Biochemist: The target is an RES family NAD+ phosphorylase from Acidobacteriaceae: MQVWRLCSQKYLSSAFSGIGGMYASRRWNEKGNLIVYTATSRALAAMEYFVNLEPNQAPNDLTMLEAHVPDAEVEQLDLSLLPRNWFEIDNRECQKIGTAWLKSRRSVGLKVPSVPIRGDWNVLLNPSHPDFKQVSITSQEPFFYDERMFRKR

The starting binder is a nanobody, numbered sequentially along its chain: QVQLVESGGGLVQPGGSLRLSCAASGIIFHISSMGWYRQAPGKQRELVARSYMPNFIDYADSVKGRFTISRDNDKSTVYLQMNSLKPEDTAVYYCNIEGVDEEERELRDSWGQGTQVTVSS

Backbone model:
């Protein structure tokens, strides 16, 4: 399957290292865990990045990375495991679920539901998995948000 | 501690080949970005080739088609195969690895000591 990750060009060399998970907790990881967040489309990757931007900041140094992950290396999260409030920003149960998946090393990727775009999927990648070497970057292109996304109303 | 051991340099005639090796320890190798830089006397250090994640590679224009970077995750080693060598390739070649330190879990930017490559008739 193809996955996408949007990042600043200055972090390109570490974009798939998962190092951000060592410094911060996010929805699917506790702090101190290598993890890579990717999306199942360019549009979703752009939206996931956008919801964390300051409203008056249109970055001009972004790069859209495309990667291939073998389908056999990706499992889908069982949605019955999610608490009712899983979509809240600071959800400790989601963090525990993602961290347990990382520590289990049972798969390279885990498909998880998106919050900004309900019905769509993100893919978590585990850089510590022995088969992570099968993940390959297939393209890199400069990315720019349409200026109308930052227009005042 | 992150340690890098470079080897494979030497003296070669124009048109010849060399293979540089850089063996790494103390770093989580398979998620690291790694590459080769070179510095000729009186010049600034310049990029030769860099392997970001396993398959994304950047080459300096002056070496495209002649040099090939590769990695062996099982041996924690990055290689530079240098073919069709020219006198202007004469330099000290440095291995660089940017990655996560295995013990401290910090991002590290580590350099080798350098290996001399001399191309002369």
């Amino acid at each position: 399957m193809q996955v996408w990750r949007l990042c600043s060009q200055k972090y390109l060399s570490s974009a798939f290292s998962g190092i951000g998970g060592m410094y911060a907790s996010r929805r699917w990881n506790e702090k101190g865990n290598l993890i890579v967040y990717t999306a199942t489309s360019r549009a979703l990757a752009a939206m996931e990045y956008f919801v964390n931007l300051e409203p008056n900041q249109a970055p001009n140094d972004l790069t859209m990375l495309e990667a291939h992950v073998p389908d056999a290396e990706v499992e889908q999260l069982d949605l019955s495991l999610l608490p009712r409030n899983w979509f809240e920003i600071d959800n400790r149960e989601c963090q525990k679920i993602g961290t347990a998946w990382l520590k289990s090393r049972r798969s390279v990727g885990l498909k998880v539901p998106s919050v900004p775009i309900r019905g769509d999927w993100n893919v978590l990648l585990n850089p510590s998995h022995p088969d992570f070497k099968q993940v390959s970057i297939t393209s890199q292109e400069p990315f720019f948000y349409d200026e109308r996304m930052f227009r005042k109303r | 501690q992150v340690q890098l051991v470079e080897s494979g340099g030497g003296l070669v005639q124009p048109g010849g080949s060399l293979r540089l090796s850089c063996a790494a320890s103390g770093i989580i190798f398979h998620i690291s970005s790694m590459g080769w830089y070179r510095q000729a006397p009186g010049k600034q250090r310049e990029l030769v080739a860099r392997s970001y994640m396993p398959n994304f590679i950047d080459y300096a224009d002056s070496v495209k088609g002649r040099f090939t970077i590769s990695r062996d995750n099982d041996k924690s080693t990055v290689y530079l195969q240098m073919n069709s060598l020219k006198p202007e390739d004469t330099a000290v070649y440095y291995c660089n690895i940017e990655g996560v330190d295995e013990e401290e879990r910090e991002l590290r930017d580590s350099w080798g000591q350098g290996t001399q490559v001399t191309v002369s008739s």

How does it sit on the target?

Structural biologist: It has no reliably predicted position. The structures and binding outcomes here all come from computation, and none is measured.

Biochemist: Does leucine in place of Phe56, in the binder's CDR2, do anything to binding?

Structural biologist: Phe56 has no dependable contacts to compare, but yes, the mutation strengthens predicted binding. The nanobody settles with Leu56 against target Ile137 and Gln140, a strand that may suit a smaller aliphatic side chain. This becomes the working design.

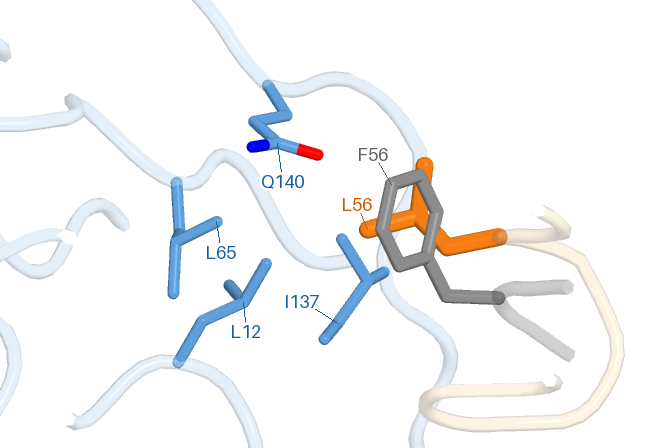
Leucine in place of Phe56 near target Ile137 and Gln140, with the old side chain gray, the new orange and target residues blue. Each close-up shows one of several predicted models, with close polar atoms joined by dashes; only those that persist from model to model count as bonds in the text.

Biochemist: How does binding shift with proline in place of Glu98 and tyrosine in place of Arg105, both in CDR3?

Structural biologist: Glu98 hydrogen-bonds to target Ser13, and Arg105 rests on target Met22. Predicted binding shifts sharply downward, leaving no clear placement. Proline cannot make that hydrogen bond, though either mutation could be responsible.

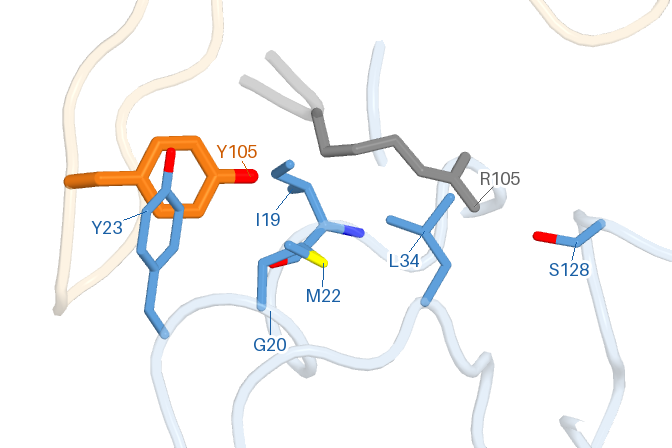
Tyrosine in place of Arg105, overlaid on the earlier pose near target Met22 and Tyr23.

Biochemist: With serine in place of Arg50 and histidine in place of Met53, does it hold on as well?

Structural biologist: In CDR2, Arg50 grazes target Ser13, and Met53 grazes target Phe16, Val135 and Ile137. The variant is predicted to hold less well, and its position is uncertain. Histidine may be too polar for that hydrophobic patch.

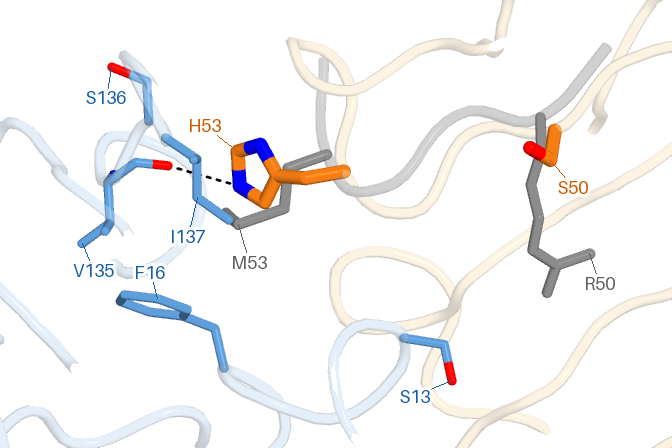
Serine in place of Arg50 and histidine in place of Met53, near target Ser13 and Phe16.

Biochemist: Does leucine in place of both Arg50 and Met53 do anything?

Structural biologist: Replacing those same light contacts weakens predicted binding, again without a settled pose. Both variants remove Arg50, so it may matter more than its contacts suggest, but neither isolates it.

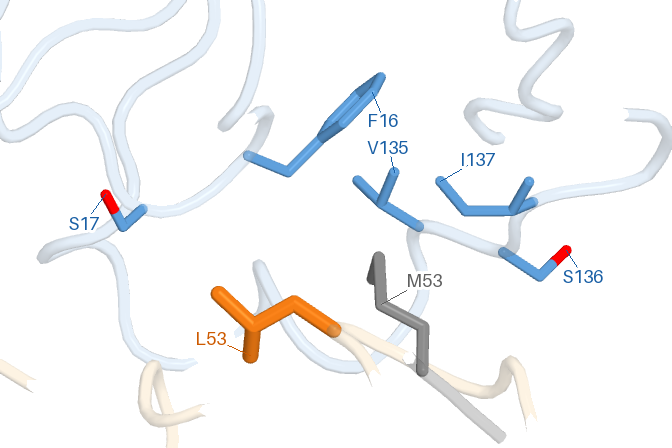
Leucine in place of Met53, near target Phe16, Val135 and Ile137.

Biochemist: How does binding shift, if at all, with isoleucine in place of Tyr52?

Structural biologist: This CDR2 tyrosine lies against target Leu12 and Ser13. Predicted binding shifts upward, so the mutation stays. Ile52 keeps the Leu12 contact, binder Ser33 gains a hydrogen bond to the target's Ser13 backbone, and binder Asn55 meets target Ser136. Less bulk probably lets neighboring residues settle closer.

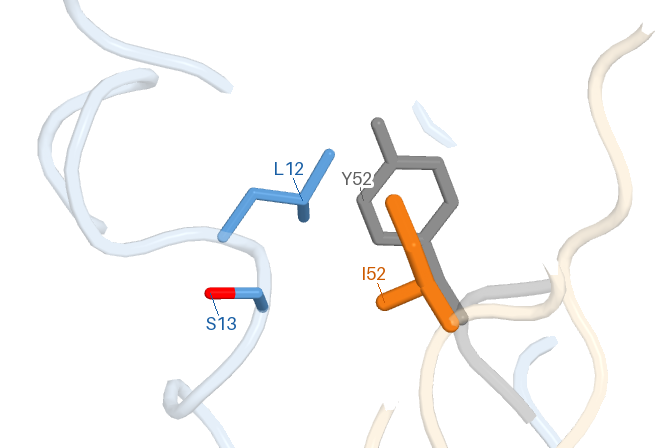
Isoleucine in place of Tyr52, beside target Leu12 and Ser13.

Biochemist: Does it hold as well with proline in place of Ser33, in CDR1?

Structural biologist: Ser33 touches target Ser13 and makes that backbone bond. The predicted hold is far weaker, with no trustworthy pose. Proline removes the hydroxyl and constrains the loop, which these surroundings apparently don't accommodate.

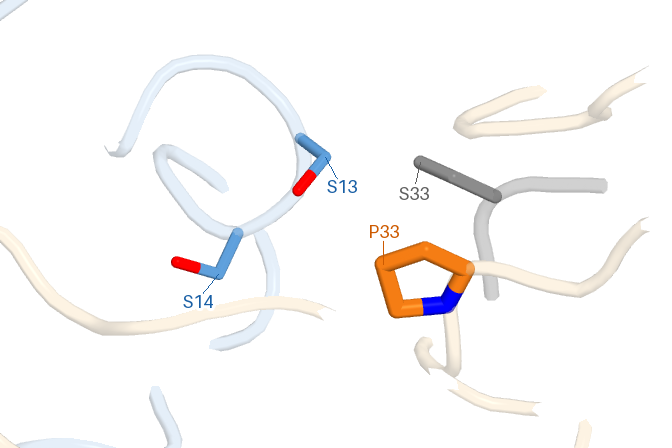
Proline in place of Ser33, beside target Ser13 and Ser14.

Biochemist: Does arginine in place of Leu107 affect binding?

Structural biologist: Leu107, in CDR3, sits against target Ser14. The mutation weakens modelled binding. The nanobody moves, and Arg107 only brushes target Lys10, so lost packing and neighboring positive charges may both contribute.

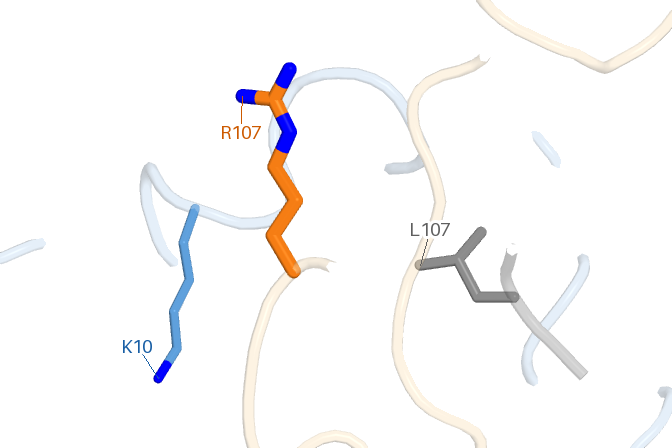
Arginine in place of Leu107 near target Lys10, with the old binder overlaid on the new pose.

Biochemist: Which way does binding go with leucine in place of Ile31, isoleucine in place of Met53 and serine in place of Leu56?

Structural biologist: Ile31 contacts target Ser17, Pro127 and Phe132; Met53 now leans on target Phe16 and Phe132; Leu56 covers target Ile137. Predicted binding drops steeply, and no reliable pose remains. Disturbing several hydrophobic contacts together probably costs too much.

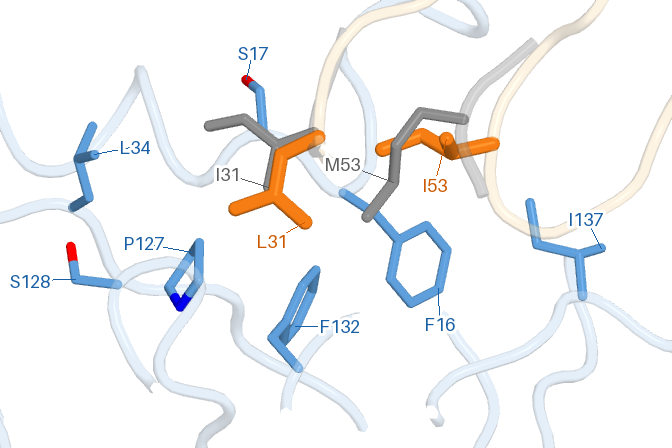
Leucine in place of Ile31 and isoleucine in place of Met53, overlaid on the earlier pose near target Phe16 and Phe132.

Biochemist: Does it keep its hold with asparagine in place of Ser33 and leucine in place of Glu98?

Structural biologist: Both original residues hydrogen-bond to target Ser13. The variant is expected to hold far less well and cannot be placed with confidence, plausibly because both polar links are disturbed.

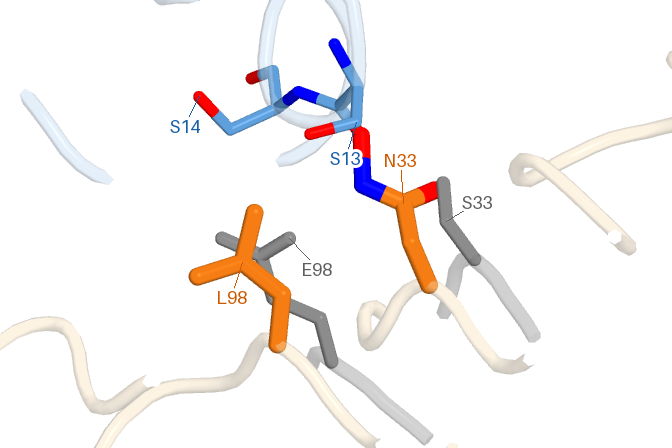
Asparagine in place of Ser33 and leucine in place of Glu98, near target Ser13 and Ser14.

Biochemist: Does proline in place of Ser33 with arginine in place of Glu102 change anything?

Structural biologist: Ser33 bonds to target Ser13, while Glu102 in CDR3 has no consistent partner. The pair greatly weakens predicted binding and leaves the pose unresolved. That resembles proline alone, so arginine offers no evident rescue.

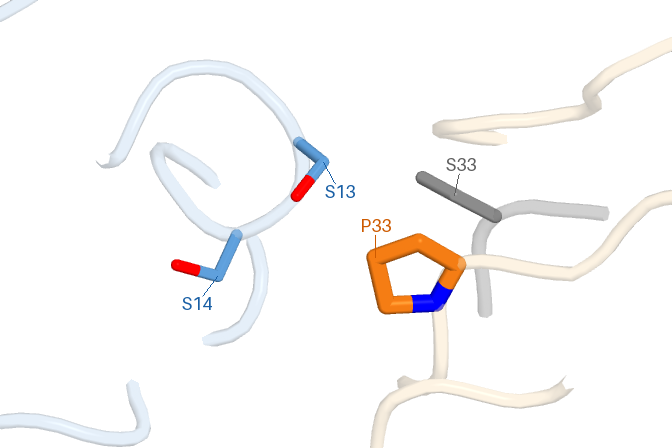
Proline in place of Ser33, near target Ser13 and Ser14.

Biochemist: How does binding shift with methionine in place of His30, asparagine in place of Glu98 and aspartate in place of Glu106?

Structural biologist: His30, in CDR1, bonds to the target's Pro127 backbone and touches its Phe132. Glu98 bonds to target Ser13, and Glu106 skims target Ile19 and Tyr23. Computed binding shifts downward. Asn98 and Asp106 preserve their contacts, but Met30 only brushes the surface, suggesting that histidine's hydrogen bond matters. A bond to the target's Ile137 backbone also passes from binder Asn55 to Pro54.

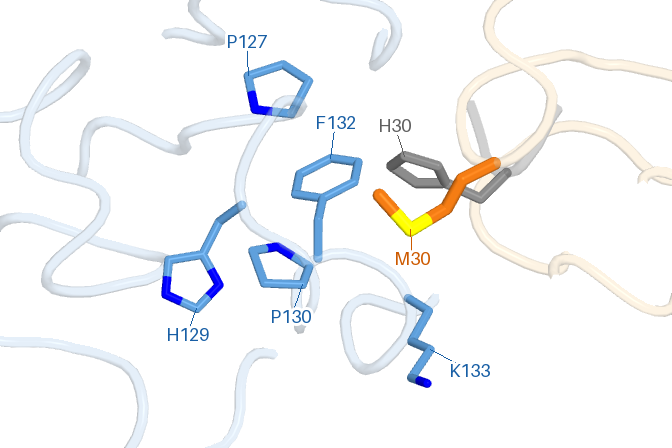
Methionine in place of His30, near target Pro127 and Phe132.

Biochemist: With tyrosine in place of Leu56, does it hold as well as before?

Structural biologist: Leu56 rests on target Ile137. The predicted hold is weaker, although tyrosine keeps that contact and hydrogen-bonds to target Gln140. The contacts don't explain it, but phenylalanine also fares worse than leucine, so aromatic rings may fit poorly here.

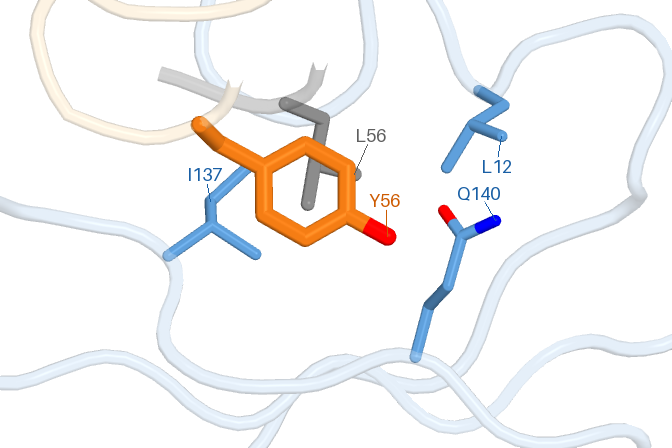
Tyrosine in place of Leu56, beside target Ile137 and Gln140.

Biochemist: Does proline in place of Ser33 with phenylalanine in place of Met53 do anything?

Structural biologist: Ser33 has its bond to target Ser13, and Met53 contacts target Phe16 and Phe132. The pair strengthens predicted binding and joins the working design. The pose shifts: Phe53 meets target Phe16, Ser17, Pro127 and Phe132, and Pro33 rests on target Ser13. Binder Ile28 and Ile31 reach target Leu34, though some contacts go, including Glu98's hydrogen bond. Since proline alone does badly, phenylalanine makes the difference, perhaps by filling the aromatic patch in a pose that accepts proline.

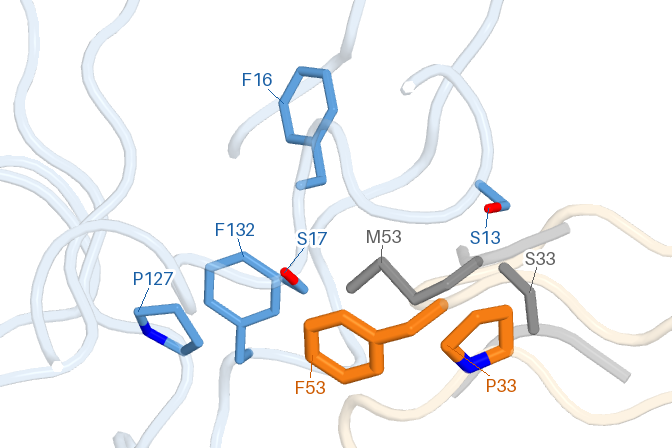
Proline in place of Ser33 and phenylalanine in place of Met53, near target Ser13, Phe16 and Phe132.

Biochemist: How does binding respond to glutamine in place of Val100 and isoleucine in place of Glu104?

Structural biologist: In CDR3, Val100's backbone bonds to target Ser14, and Glu104 lies on target Tyr23. Predicted binding rises, and both carry forward. Gln100 keeps the bond and adds target Tyr11, while Ile104 covers target Ile19, Gly20 and Tyr23, a helical surface that likely prefers a nonpolar partner. Binder Glu98 and Asp101 also gain bonds to target Ser13 and Ser14, respectively. Neither mutation can be credited alone.

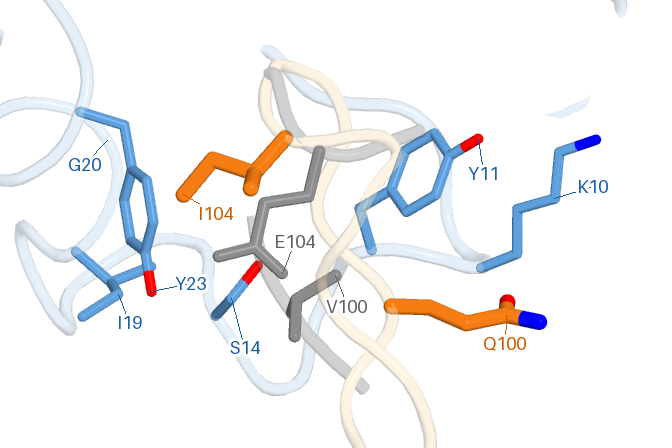
Glutamine in place of Val100 and isoleucine in place of Glu104, near target Tyr11, Ile19 and Tyr23.

Biochemist: Does it still hold with glycine in place of Asn55 and leucine in place of Ile104?

Structural biologist: Asn55 lies along target Ser136 and Ile137, bonding to the latter's backbone, and Ile104 covers that helix. The modelled hold is much poorer, with no dependable pose. Losing asparagine's side chain may release the strand, though leucine's different branching could also hurt.

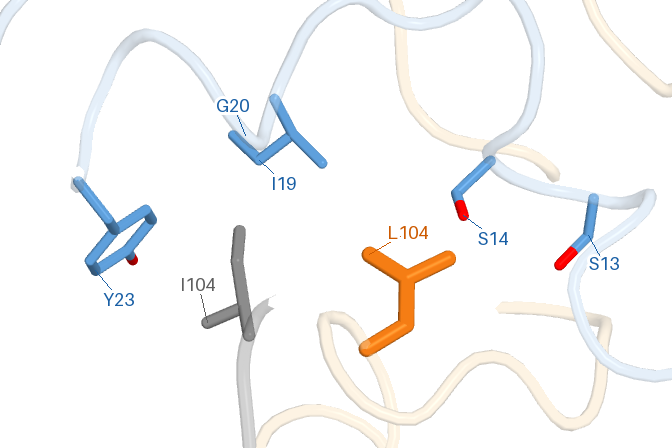
Leucine in place of Ile104, overlaid on the earlier pose near target Ile19, Gly20 and Tyr23.

Biochemist: Is binding affected by proline in place of Ile31, glutamate in place of Phe53 and leucine in place of Pro54?

Structural biologist: Ile31 touches target Ser17, Ile19 and Leu34, while Phe53 and Pro54 share target Phe16 and Phe132. The mutations weaken predicted binding severely, and the placement becomes uncertain. A charge against those rings is probably costly, and moving prolines may reshape both loops.

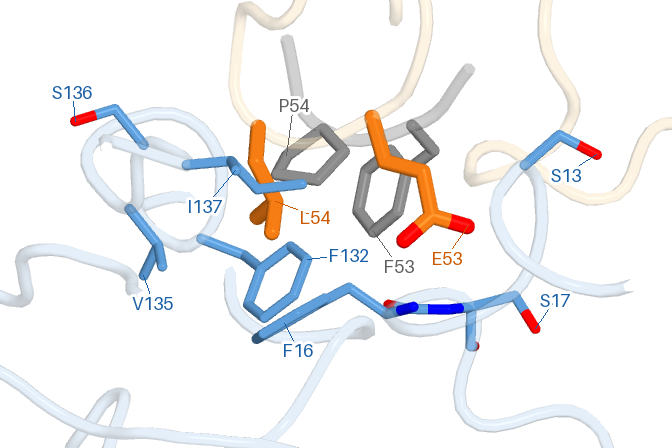
Glutamate in place of Phe53 and leucine in place of Pro54, near target Phe16, Phe132 and Ile137.

Biochemist: How does binding shift with proline in place of Arg105, lysine in place of Glu106 and tyrosine in place of Arg108?

Structural biologist: None of these CDR3 residues now touches the target consistently. Predicted binding shifts upward, and all are kept. Of the three, only Tyr108 makes contact, grazing target Ile19. Elsewhere, Phe53 regains target Ser17 and Glu103 meets target Ala24, while Glu98 and Glu102 lose bonds to target Ser13 and Tyr49. The contacts give no clear explanation; a change in loop shape is possible.

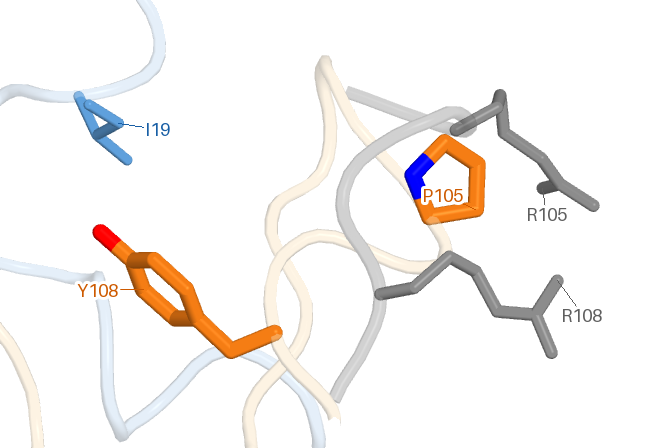
Proline in place of Arg105 and tyrosine in place of Arg108, with target Ile19.

Biochemist: Does it hold as well with glutamine in place of Leu56?

Structural biologist: Leu56 still sits on target Ile137. The variant is predicted to hold less well. Gln56 trades that packing for a hydrogen bond to target Gln140, and binder Asn55 and Asp101 lose packing too. Nonpolar contact seems worth more here than that bond.

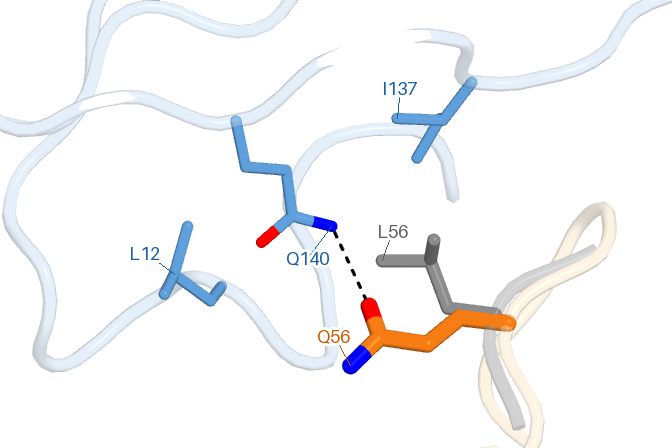
Glutamine in place of Leu56, beside target Ile137 and Gln140.

Biochemist: Which design comes out best overall?

Structural biologist: The working design carrying Pro33, Ile52, Phe53, Leu56, Gln100, Ile104, Pro105, Lys106 and Tyr108. It has a confidently modelled interface and far better predicted binding than the start: QVQLVESGGGLVQPGGSLRLSCAASGIIFHISPMGWYRQAPGKQRELVARSIFPNLIDYADSVKGRFTISRDNDKSTVYLQMNSLKPEDTAVYYCNIEGQDEEIPKLYDSWGQGTQVTVSS

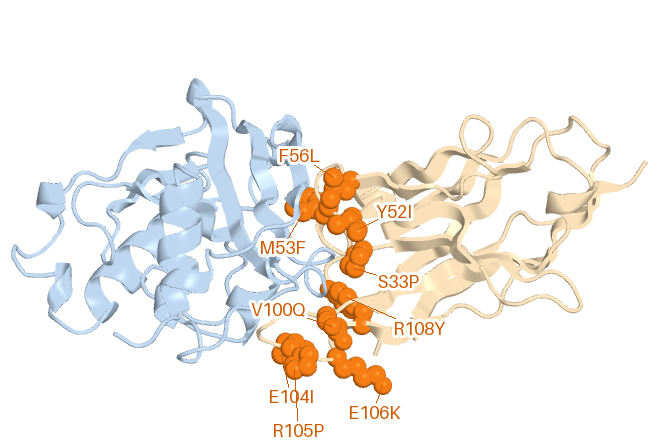
The final complex, with the target pale blue, the binder pale orange and side chains that differ from the start as orange spheres.

Biochemist: So what does this target want from a binder?

Structural biologist: The predictions favor hydrophobic packing bordered by hydrogen bonds. In CDR2, that means aromatic Phe53 and neighboring Pro54 against target Phe16 and Phe132, aliphatic residues at 52 and 56, and Asn55 bonding to the target's Ile137 backbone. In CDR1, Ile28 and Ile31 cover target Leu34, while His30 bonds to the target's Pro127 backbone. In CDR3, Gln100 and Asp101 bond to target Ser14, Glu103 forms a salt bridge with target Arg26, and nonpolar Ile104 and Leu107 meet target Tyr23 and Ile19.

They disfavor aromatic or polar replacements for Leu56, arginine at 107, and Pro33 without Phe53. Charge at 53 and removal of His30, Arg50 or Asn55 also look unfavorable, though that evidence comes only from combined mutations.